User: The target is the ribonuclease P protein component from Chromatiaceae: MFAEPKRTGKSGFVVLYRYNELEQPRLGLAISKKCARRAVDRNRLKRIVRESFRIHRERLPGVDIVVLCSHGATSHPNRRLFQALEQAWASIRNTACAAS

The starting design is a 91-residue minibinder: SLERKARRALRAMLNGASEERISRLFFDAMSEYMSEVRRGRREGKYWRRAPSGRDEYIFDEDRDDFLRAMAREFGGISPEEFDARRRRHHQ

Predicted starting complex, target first:
């Protein structure tokens, strides 16, 4: 039986995650054309997610993560998007501590 | 198995399930895909130890592109037919 992934995220990001047995985080990107029609917009969002993940990965538990965008994501400034992702990573860390 | 999880996600997408439902089923398929690549059972396009020496496993492919590829591999649906069915459900 597979546990359903948990959900977090704000400001145009939806972050799905599930703890894994690898003791290292794994990131999946699912930035769809529906939320970011132009390739340049998708590439911008992907770059922000990868950069944030790279900065914070050492503090993440063993977790599989998928980051999706939702309507309006491309309208947010970079600072807002980075802040949203930082909050998502913190939620994942806090949930891991509570679960153990 | 990857086939079962991918078919479940594909069926949900083609039947007009919610974006959240499709994404949760996609998550399961993606997790299995990454595991098969790690075990050496499948070549991964985006799963590698970074050349800089950092261990970084990033699946950087659109959900629909991934599911289209899985449909071609397991479901027998052409990319054109997949795109047409997806378009009808995603206004």

Where does it sit?

Expert: All structures and outcomes here are computed, not measured, with each effect judged by comparing predicted interfaces. The binder's second helix lies across the target's strands, with its Phe26, Phe27 and Met30 gathered around target Val66. Binder Glu20 and Asp28 form salt bridges with target Arg7 and Arg18, and a binder loop runs alongside target Leu27.

User: What does S23G do?

Expert: Predicted binding is about the same, so the parent, the best design so far, stays. Binder Ser23 rests against target Leu68, whereas glycine only grazes Leu68 and Leu16. That small side chain seems to contribute little.

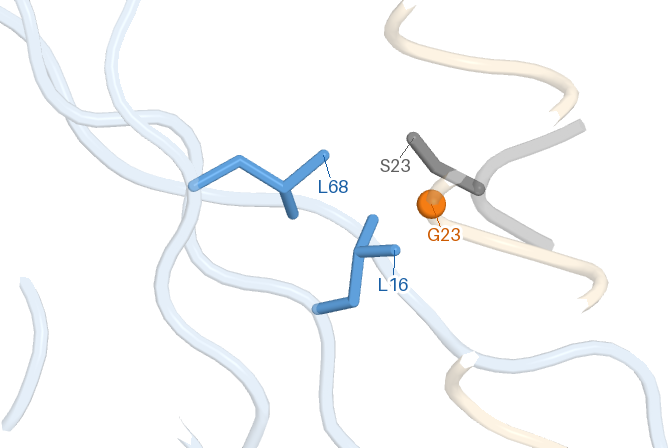
S23G beside target Leu16 and Leu68, with the old side chain gray, the new one orange and target residues blue. Throughout, dashed lines are the polar contacts of just the one model drawn; the text goes by what most predictions agree on, which may be fewer bonds.

User: And F27W with R38F?

Expert: The modelled interface deteriorates sharply. Binder Phe27 nestles among target Pro5, Leu16, Tyr17, Arg18, Asp64, Ile65 and Val66, and binder Arg38 meets target Leu22, but the variant cannot be placed reliably. Tryptophan may be too bulky, though either change could be responsible.

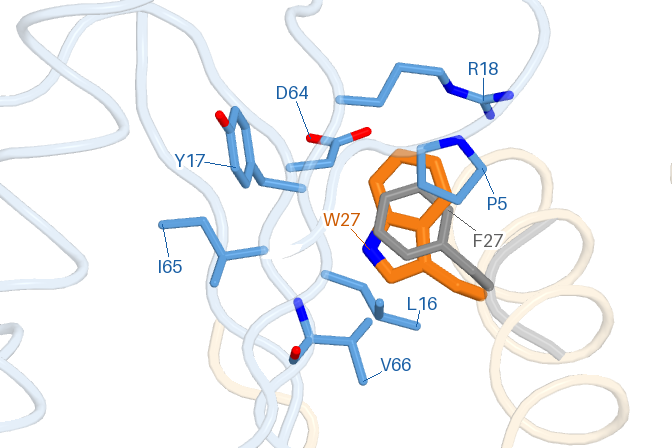
F27W among target residues including Pro5, Leu16 and Val66.

User: What about R11K with F27E?

Expert: Predicted binding is far weaker, and no dependable pose emerges. Binder Arg11 has no lasting target contact in the parent, so the likelier cause is putting a charged carboxylate into the largely nonpolar surroundings of Phe27.

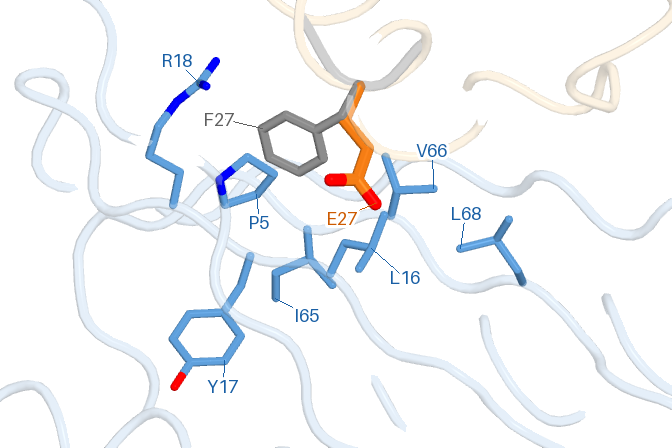
F27E laid onto the parent's pose, near target Leu16, Val66 and Leu68.

User: How does F27V with D62V fare?

Expert: The predicted effect is strongly negative, with the binder's placement uncertain. Short, branched valine may fit poorly where the ring sits. Binder Asp62 makes no consistent target contact in the parent, but its replacement could also matter.

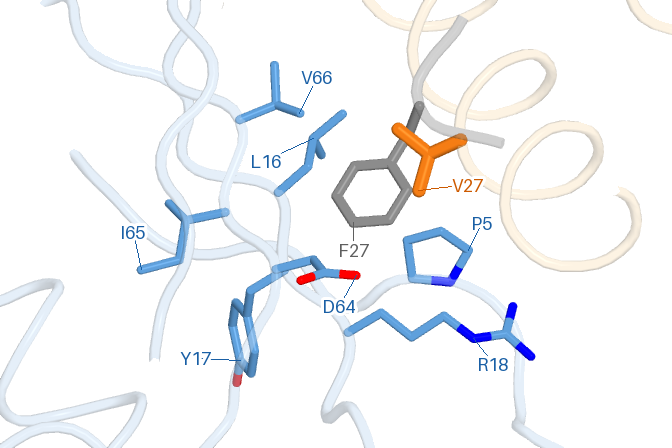
F27V with target residues including Leu16, Tyr17 and Val66.

User: What happens with M34F and D64S?

Expert: Predicted binding hardly changes, and the parent stays. Binder Met34 leans on target Arg26, while Phe34 meets target Asp64 in a different pose. The binder's own position 64 has no regular contact before or after.

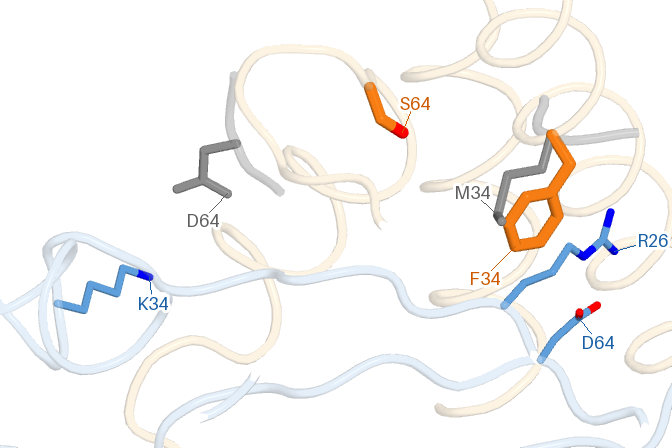
M34F and D64S, with target Arg26, Lys34 and Asp64.

User: And M30S with F59V?

Expert: This pair is predicted to diminish binding. Binder Met30 touches target Val66, and binder Phe59 shares a backbone hydrogen bond with target Leu27; neither replacement keeps a stable contact. Valine has the same backbone groups, so the lost bond suggests the loop shifts. The two effects cannot be separated.

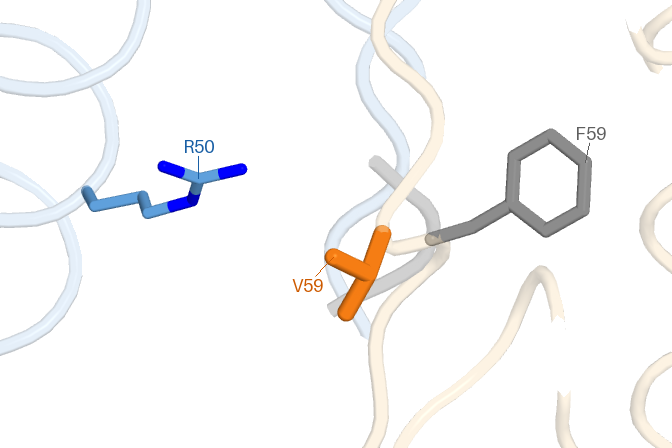
F59V near target Arg50, with the parent laid onto the variant's pose.

User: What does F27A do alone?

Expert: Predicted binding is weaker. Alanine still reaches target Leu16 and Val66 but gives up the ring's other contacts, suggesting that filling this pocket matters. The starting design remains the parent.

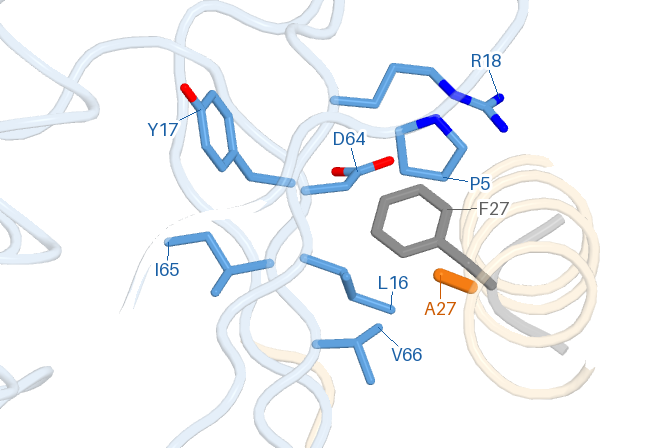
F27A amid target residues including Leu16, Arg18 and Val66.

User: How about E19D with S35D?

Expert: The modelled interface improves, and this variant becomes the parent. Binder Glu19 only brushes target Lys34, whereas Asp19 settles against it. Binder Ser35 hardly reaches target Arg26, whereas Asp35 forms a salt bridge with it. Well-placed acids plausibly suit these basic residues, though neither change earns the credit alone. Binder Met30 and Ser31 also gain contacts with target Gly28 and Phe2, while binder Arg38 comes near the like charge of Arg26.

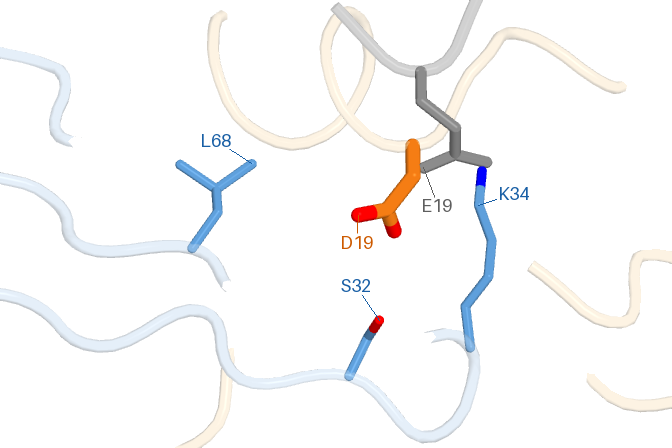
E19D beside target Ser32, Lys34 and Leu68.

User: What of F27E with D60V?

Expert: Predicted binding is much weaker, with no trustworthy pose. The changes remove both the pocket-filling ring and binder Asp60, which forms a salt bridge with target Arg50. The cost of burying glutamate would fit both F27E variants.

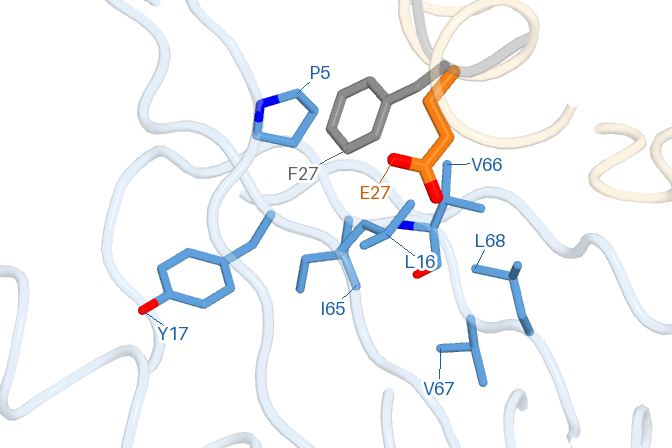
F27E laid onto the parent's pose, with target residues including Pro5, Ile65 and Val66.

User: And R21K?

Expert: The predicted effect is neutral, so the parent is kept. Binder Arg21 only skims target Glu4, and lysine has no persistent contact, so there is apparently little to lose.

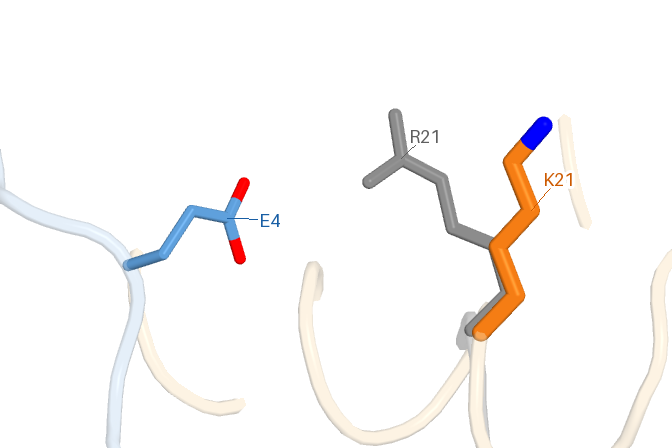
R21K near target Glu4.

User: What does E61I do?

Expert: It is predicted to boost binding and is carried forward. Binder Glu61 scarcely meets target Leu29, but Ile61 forms backbone hydrogen bonds with target Leu27 and Leu29. Isoleucine favors an extended backbone, which may help the loop pair with this strand. Elsewhere, binder Asp19 gains a hydrogen bond to target Ser32, and binder Glu20 and Glu32 reach target Leu68 and Phe2, while binder Tyr57 leaves target Arg26.

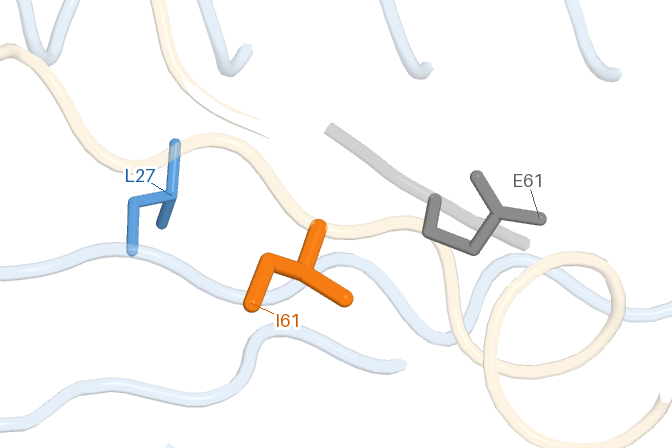
E61I beside target Leu27.

User: How does F27L with I58V fare?

Expert: Predicted binding is stronger, making this the new parent. Binder Leu27 keeps all the ring's partners except target Ile65, while Val58 loses the contacts Ile58 has with target Phe53 and Arg57. Binder Glu20 also leaves target Leu68. These losses do not explain the gain, but a subtle resettling might: binder Arg24, Met30 and His90 pick up target Pro5, Leu27 and Lys34, respectively. Neither change is tested alone.

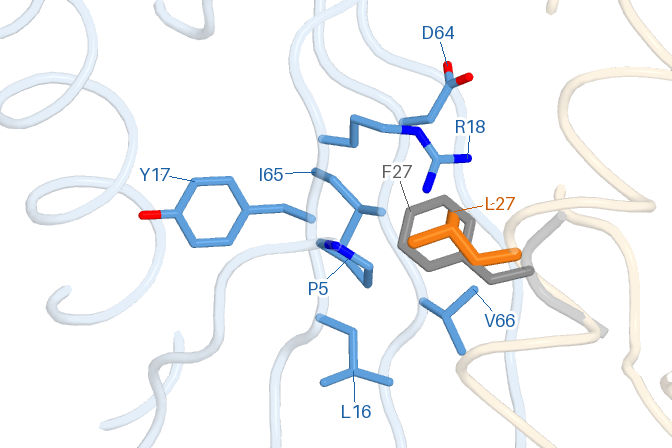
F27L among target residues including Pro5, Ile65 and Val66.

User: And R63V?

Expert: The modelled interface deteriorates, so Arg63 stays. Both residues make a backbone hydrogen bond with target Leu29 and touch Ala30, leaving no clear local explanation. Farther away, binder Leu27 loses target Leu16 and Tyr17. That may outweigh a new salt bridge from binder Asp19 to target Lys34 and a backbone bond from binder Phe59 to target Leu27.

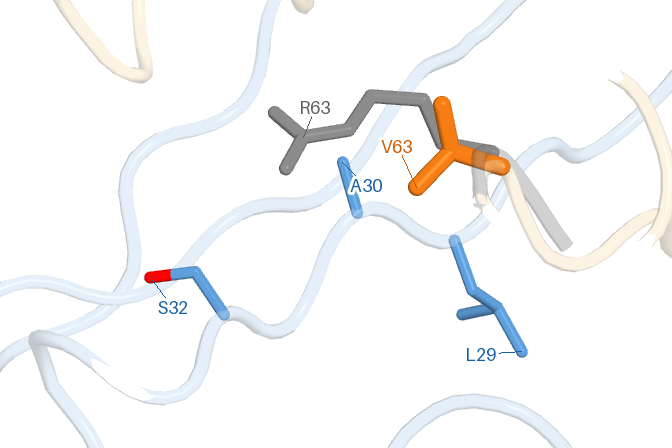
R63V with target Leu29, Ala30 and Ser32.

User: What about M30L with R63W?

Expert: Together they are predicted to diminish binding greatly. Binder Met30 spans target Leu27, Gly28 and Val66, while leucine just grazes Gly28, perhaps lacking methionine's flexible reach. Binder Trp63 keeps arginine's contacts and adds target Ser32, yet may share the blame. Among other shifts, binder Leu27 and His90 lose target Tyr17 and Lys34, and binder Arg54 approaches the similarly charged target Arg57.

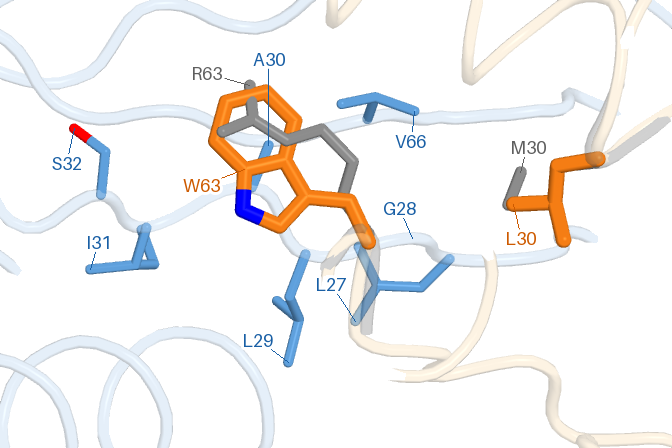
R63W and M30L along target Leu27 through Ser32, with Val66.

User: What happens with L27E and D35E?

Expert: The predicted effect is severely negative, and no convincing placement is found. Glutamate again replaces a nonpolar residue in the pocket, the probable cause. Lengthening binder Asp35 might also disturb its salt bridge with target Arg26.

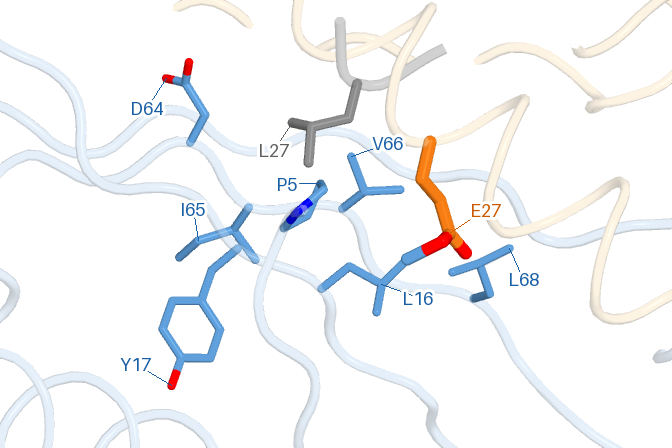
L27E near target residues including Leu16, Tyr17 and Val66.

User: And D60V alone?

Expert: Predicted binding is essentially unchanged, and the parent stays. Valine loses the salt bridge with target Arg50 but still touches target Leu27, Leu29 and Arg50, and adds Phe53. Neighboring binder residues 57 to 59 gain contacts, while binder Arg24, Leu27 and His90 lose some, so the trades may cancel. This also points to F27E as the main problem in the earlier pairing, albeit on a different parent.

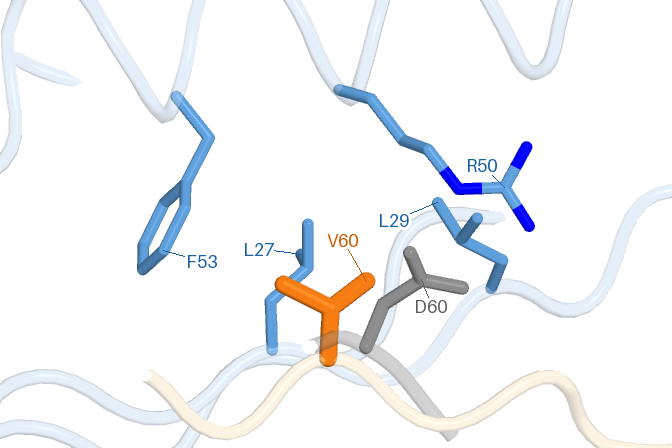
D60V with target Leu27, Leu29, Arg50 and Phe53.

User: Which design is best overall?

Expert: The one carrying E19D, F27L, S35D, I58V and E61I, with a confidently modelled interface and far stronger predicted binding than the start: SLERKARRALRAMLNGASDERISRLFLDAMSEYMDEVRRGRREGKYWRRAPSGRDEYVFDIDRDDFLRAMAREFGGISPEEFDARRRRHHQ

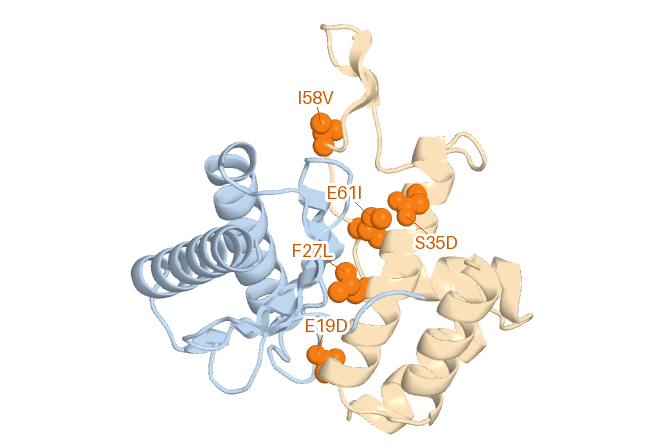
The final complex, with the target pale blue, the binder pale orange and side chains that differ from the start as orange spheres.

User: What does this target want from a binder?

Expert: The predictions favor a nonpolar helix face over target Val66. Binder position 27 suits leucine or phenylalanine, supported by Phe26 and a long, flexible Met30. Around this core, they favor acids facing the target's basic residues: binder Asp19, Glu20, Asp28 and Asp35 against target Lys34, Arg7, Arg18 and Arg26. They also favor backbone pairing with the target strand at Leu27 and Leu29, through binder Ile61 and Arg63, while position 60 accepts aspartate or valine.

They argue against alanine at binder position 27 and valine at 63. Glutamate, valine or tryptophan at 27, and serine or leucine at 30, also look best avoided, although that evidence comes only from paired changes.